Client: The target is an EthD domain-containing protein from Actinomycetes.

Target sequence: MFLSAYHFDGDPTTLVPAYDRMQEGFPPDMFDLHACVVTGSGITVYDGCPSRADFERFAVSPEFRSGVAAAGLPQPRIQPLGEVHYAVAGKTVLR

Starting binder: NEEDIDANSPGGKKTAAKVMKILKKVRRLLLKNYGKIKGAGLVKMMIFSYFILSIALEKRIRLKKTLREAKKLLKRVEEAVEEANQ

Consultant: Every structure and binding outcome here is predicted by computation rather than measured.

Client: In the first step, what is the impact of the binder substitutions Y34→I and F51→E on binding strength?

Consultant: Predicted strength decreases, and no reliable pose emerges. Y34 lay against target P27, D29 and M30, hydrogen-bonding to D29, while F51 covered target R21, M22, G67 and A71. Losing either ring, or putting charge on that largely nonpolar patch, could be responsible.

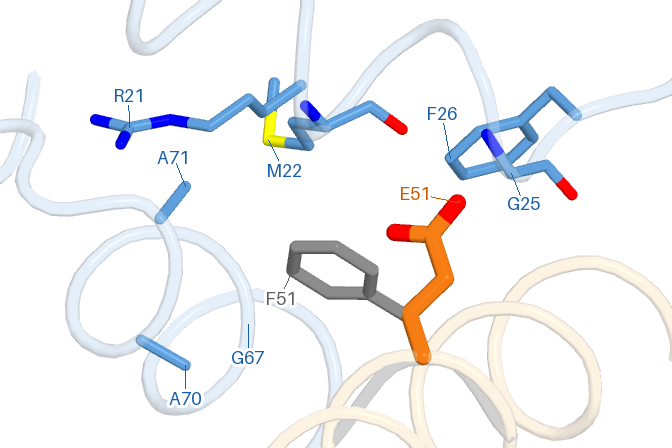
F51→E overlaid on the earlier pose near target M22 and A71, with the old side chain gray, the new one orange and target residues blue. The close-ups each come from a single predicted structure, whose polar contacts are dashed; a bond that most other predictions lack is treated as absent in the text.

Client: How do K44→M and M45→L affect the thermodynamic favourability of binding?

Consultant: It is predicted to go down, with no dependable placement. Methionine cannot replace K44's salt bridge to target D47, a plausible cause, though leucine may also fit poorly where M45 met target R57, S61 and E63.

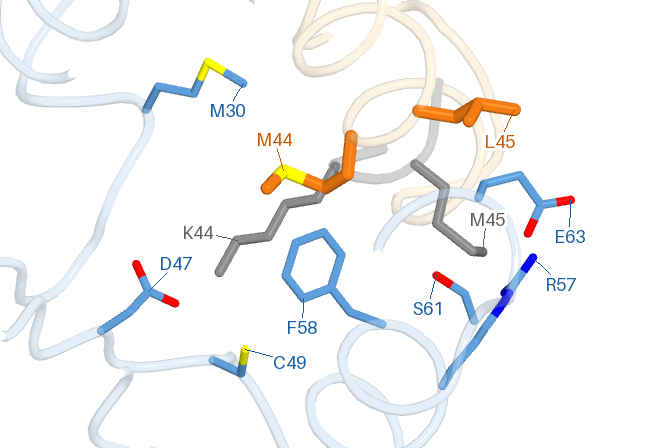
K44→M and M45→L beside target D47, F58 and E63.

Client: Do K44→Q, M45→Y and I52→Y reduce binding?

Consultant: Yes, modelled binding weakens, and the pose is uncertain. Glutamine is polar but lacks the charge that paired with target D47. The tyrosines might also crowd the interface, including where I52 rested on target S66 and G67.

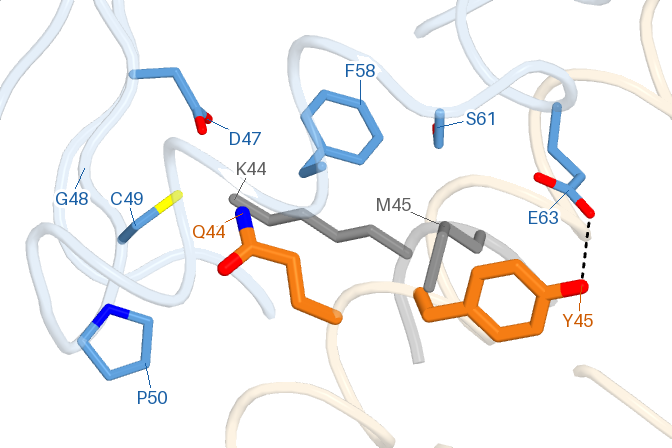
K44→Q and M45→Y near target D47, S61 and E63.

Client: Imagine a version differing only by Y34→H, F48→D and I52→S. How would its affinity compare?

Consultant: Its predicted affinity is lower, without a convincing pose. F48 sat among target M22, F26, F58 and F64, where burying aspartate would probably be costly, although the other substitutions may contribute.

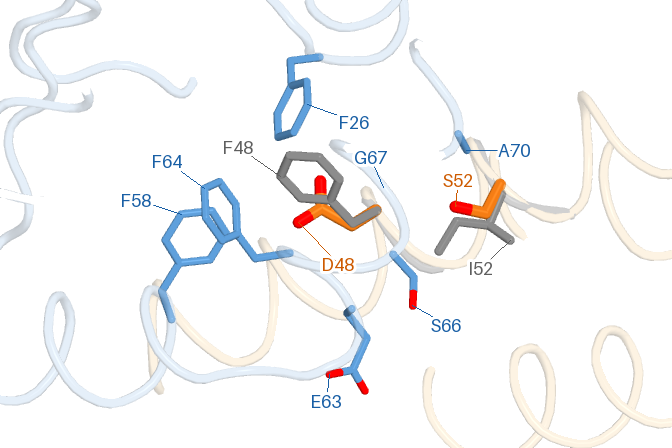
F48→D and I52→S overlaid on the earlier pose near target F26, F64 and S66.

Client: What's K44→L alone likely to do to binding?

Consultant: Likely diminish it; the prediction finds no trustworthy arrangement. Leucine could in principle touch target F58 as lysine did, but cannot pair with target D47. That suggests the charge matters here.

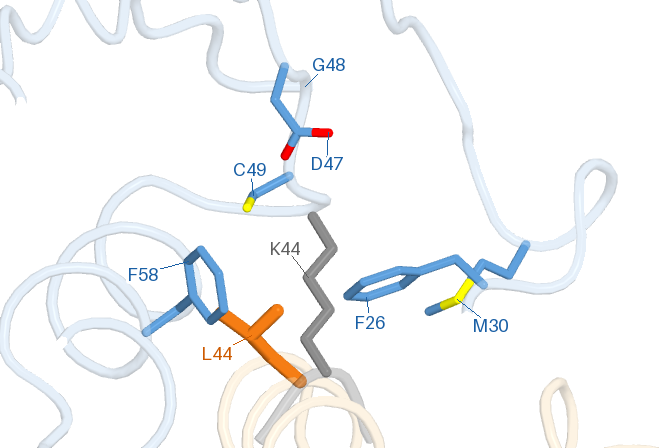
K44→L overlaid on the earlier pose near target D47 and F58.

Client: True or false: G39→Y, F48→K and F51→V change binding very little.

Consultant: False; computed binding deteriorates, leaving the placement unclear. Two binder rings disappear from the hydrophobic surface around target M22, and a bulky tyrosine replaces a loop glycine that only grazed target D54. Their effects cannot be separated.

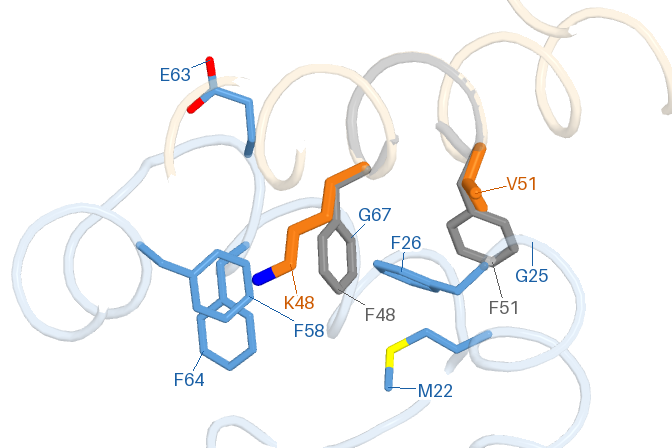
F48→K and F51→V overlaid on the earlier pose near target M22, F26 and F64.

Client: What impact do K44→Y, I47→T and I52→V have on binding strength?

Consultant: It decreases in the prediction, with no settled pose. The bridge to target D47 is no longer possible, and smaller side chains may cover less of target F26 and M30, which I47 touched, and S66 and G67, which I52 touched.

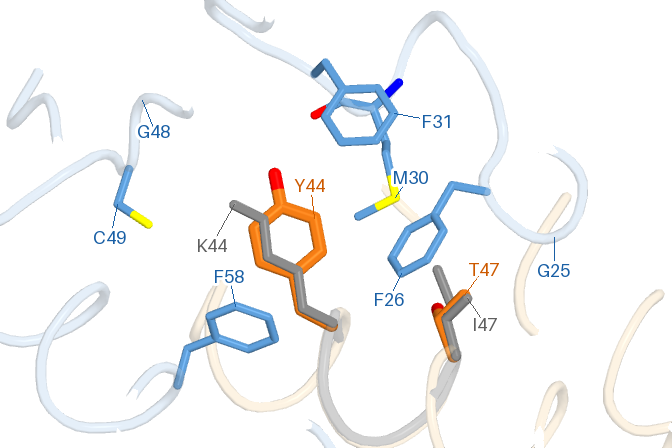
K44→Y and I47→T overlaid on the earlier pose near target F26, M30 and F58.

Client: How does F48→K alone affect the favourability of binding?

Consultant: Predicted favourability goes down, and the binder has no reliable position. Target F26, F58 and F64, which surrounded the old ring, probably make a poor home for a charge. The starting binder remains the best design so far.

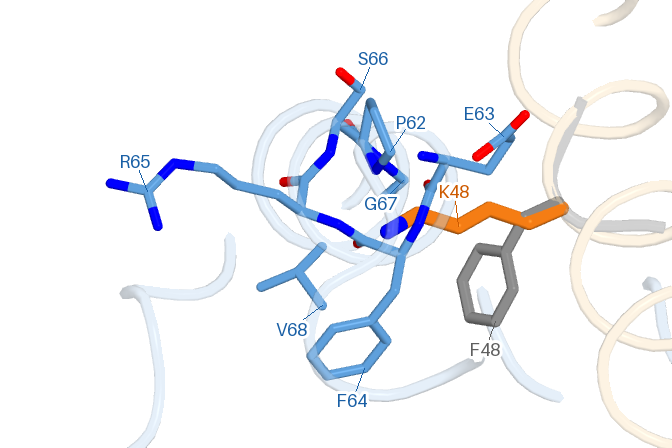
F48→K overlaid on the earlier pose near target E63, F64 and G67.

Client: Do G35→K and I47→F reduce binding?

Consultant: No, they increase predicted binding, and both carry forward. G35 had no consistent contact, whereas K35 forms a salt bridge from the binder's first helix to target D29. F47, on the second helix, keeps isoleucine's contacts with target F26 and M30 and adds P27. Either gain could help.

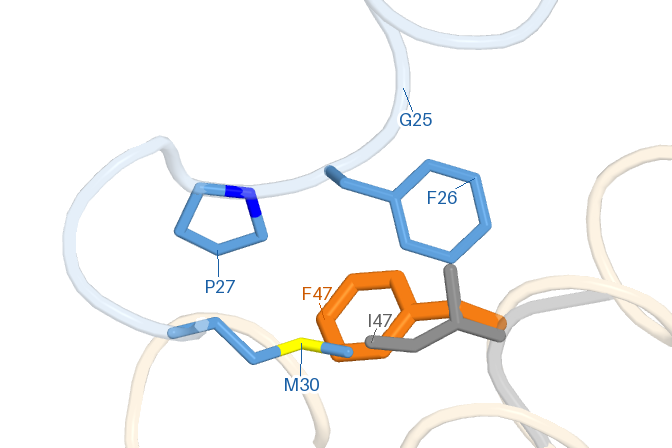
I47→F against target F26, P27 and M30.

Client: Imagine the best design so far with only G41→A added. How would its affinity compare?

Consultant: Its expected affinity is far higher, so A41 stays. Glycine only brushed target D54 and F58; alanine nestles against both and against target R57. Its methyl group probably fills a small gap, and may also steady the binder's second helix.

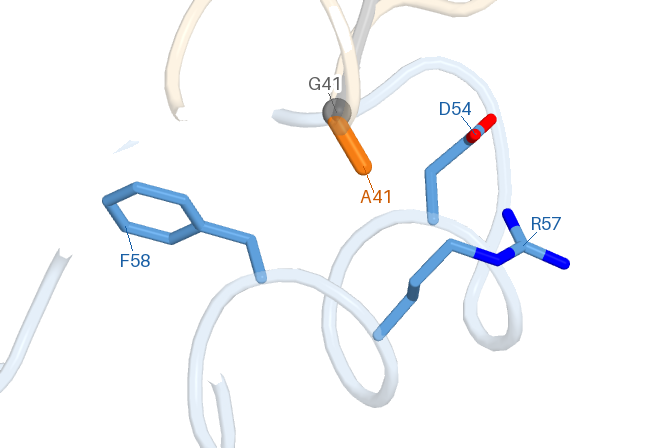
G41→A beside target D54, R57 and F58.

Client: What are K35→I and F47→Y likely to do?

Consultant: They are predicted to diminish binding sharply, so neither is kept. I35 loses the salt bridge to target D29, and binder I52 loses a contact with target E63. Y47 retains the ring's contacts and adds target G25, but its hydroxyl may be awkward to bury. Neither substitution can be blamed alone.

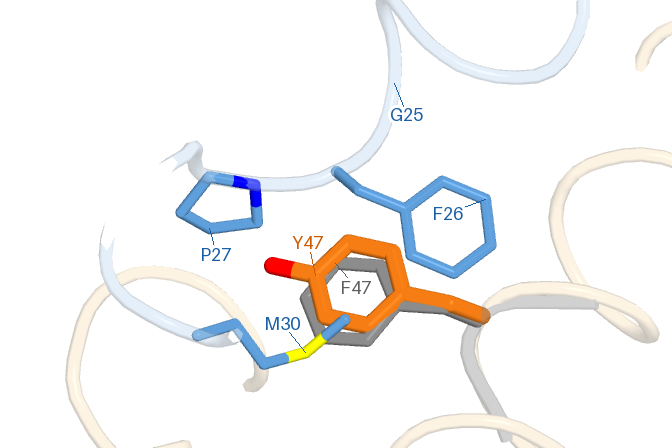
F47→Y against target G25, F26, P27 and M30.

Client: True or false: K35→H, F48→H and I52→Q change binding very little.

Consultant: False; modelled binding improves, and all three carry forward. H35 hydrogen-bonds to target D29 in place of the salt bridge. H48 touches less than phenylalanine did, but keeps target F26, F58 and F64. Q52 retains target S66 and trades E63 and G67 for A70. Binder F51 and I55 gain contacts with target G67 and A70, respectively. The helix may sit better, though the contacts do not fully explain the improvement.

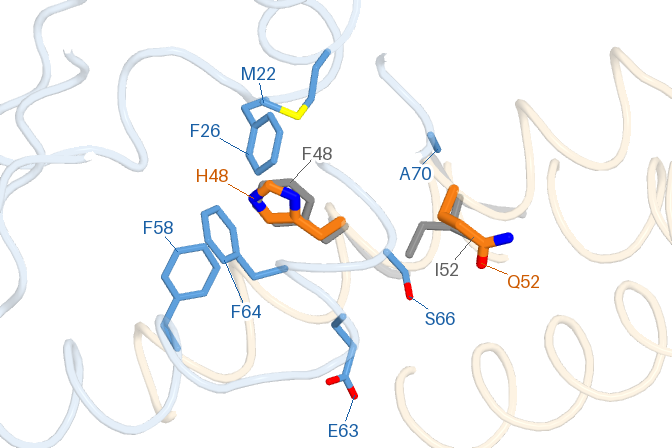
F48→H and I52→Q near target F26, F58, F64, S66 and A70.

Client: What is the impact of A41→H and M45→N on binding strength?

Consultant: Computed strength decreases, so both are dropped. H41 hydrogen-bonds to target D54 and N45 to target S61, where alanine and methionine simply packed. Those bonds may not repay the cost of taking polar groups out of water.

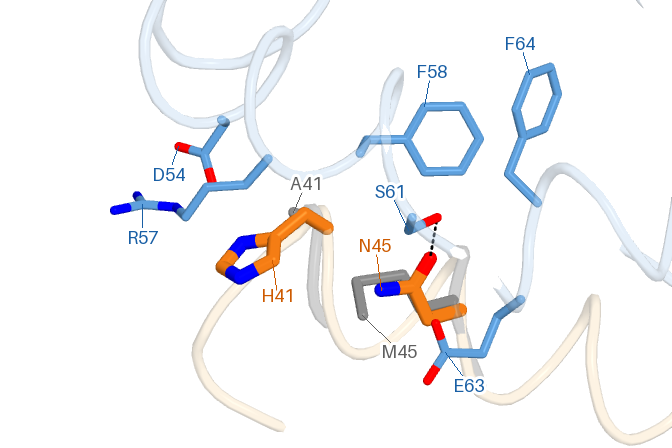
A41→H and M45→N near target D54, R57 and S61.

Client: How do G39→D, Q52→A and I55→V affect the favourability of binding?

Consultant: It goes up in the prediction, making this the best design so far. Where the loop glycine had no stable contact, D39 forms a salt bridge with target R57, although target D54 puts a like charge nearby. A52 keeps only target S66, and V55 still meets target A70. Binder H35 loses its hydrogen bond, while binder A41 and V43 lose touch with target F58 and M30, respectively. The new bridge may outweigh these losses, but this step does not isolate it.

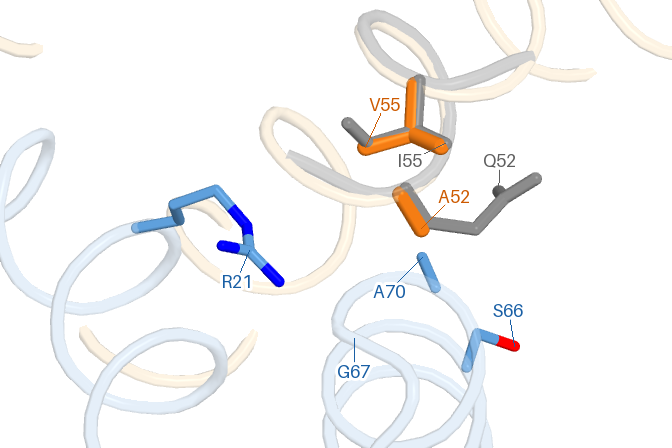
Q52→A and I55→V beside target S66, G67 and A70.

Client: Does S49→R reduce binding?

Consultant: No, predicted binding holds about level, and S49 stays. Serine already touches target E63, and arginine adds a salt bridge to it. Restraining and dehydrating a long, charged side chain may cancel the benefit.

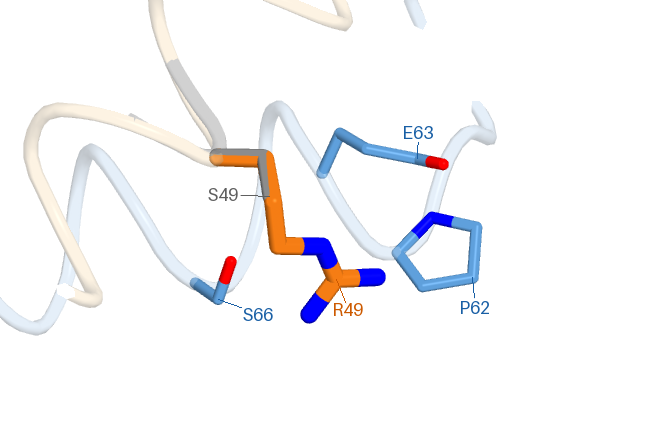
S49→R near target P62, E63 and S66.

Client: Imagine the best design so far with Y34→W, K44→A and M45→N. How would its affinity compare?

Consultant: Its modelled affinity is lower, so none is kept. W34 preserves tyrosine's packing but loses the hydrogen bond to target D29. A44 still touches target F31 and F58, but gives up the bridge to D47 and a hydrogen bond to the G48 backbone. N45 hydrogen-bonds to target S61 but loses target F58, which binder A41 regains. Losing lysine is a plausible cause, given K44→L.

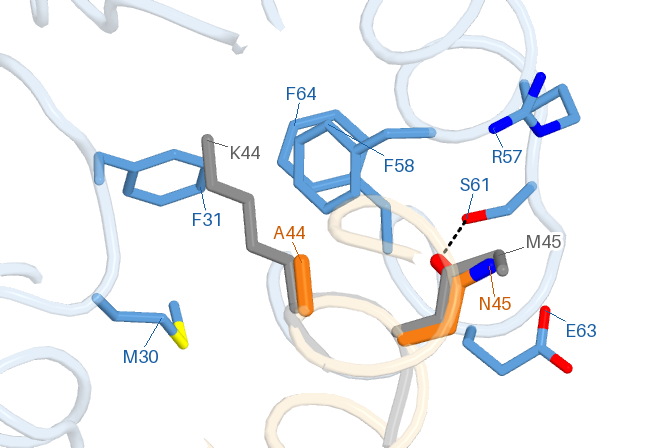
K44→A and M45→N near target F31, F58 and S61.

Client: Which design is best overall?

Consultant: The one carrying G35→H, G39→D, G41→A, I47→F, F48→H, I52→A and I55→V relative to the start. It is predicted to bind far better, with a confidently modelled interface.

Its sequence: NEEDIDANSPGGKKTAAKVMKILKKVRRLLLKNYHKIKDAALVKMMFHSYFALSVALEKRIRLKKTLREAKKLLKRVEEAVEEANQ

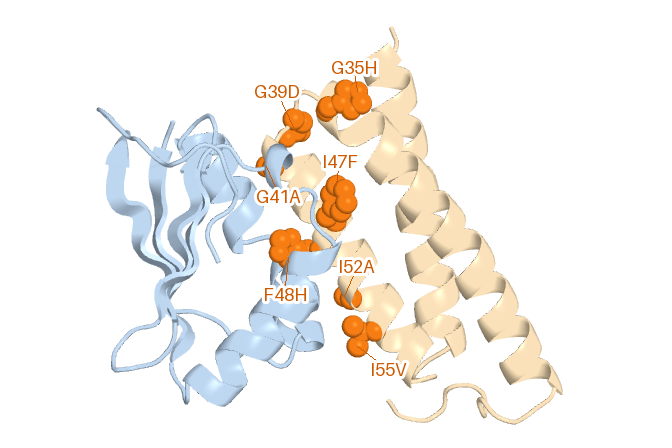
The final complex, with the target pale blue, the binder pale orange and side chains differing from the start as orange spheres.

Client: What does this target want from a binder?

Consultant: The predictions favour a helix laid across its hydrophobic patch, supported by charge pairs. Single substitutions give the firmest guidance: alanine rather than glycine at binder position 41, lysine at 44 to reach target D47, and phenylalanine over lysine at 48, among target F26, F58 and F64. Histidine also serves at 48 in combination, suggesting that an uncharged ring suits it.

Grouped substitutions more tentatively favour binder Y34 and a polar partner at 35 for target D29, D39 for target R57, nonpolar packing from binder M45, F47 and F51, and compact side chains at 52 and 55. The predictions argue against removing K44, burying charge at 48, or assuming that an extra hydrogen bond or salt bridge must help.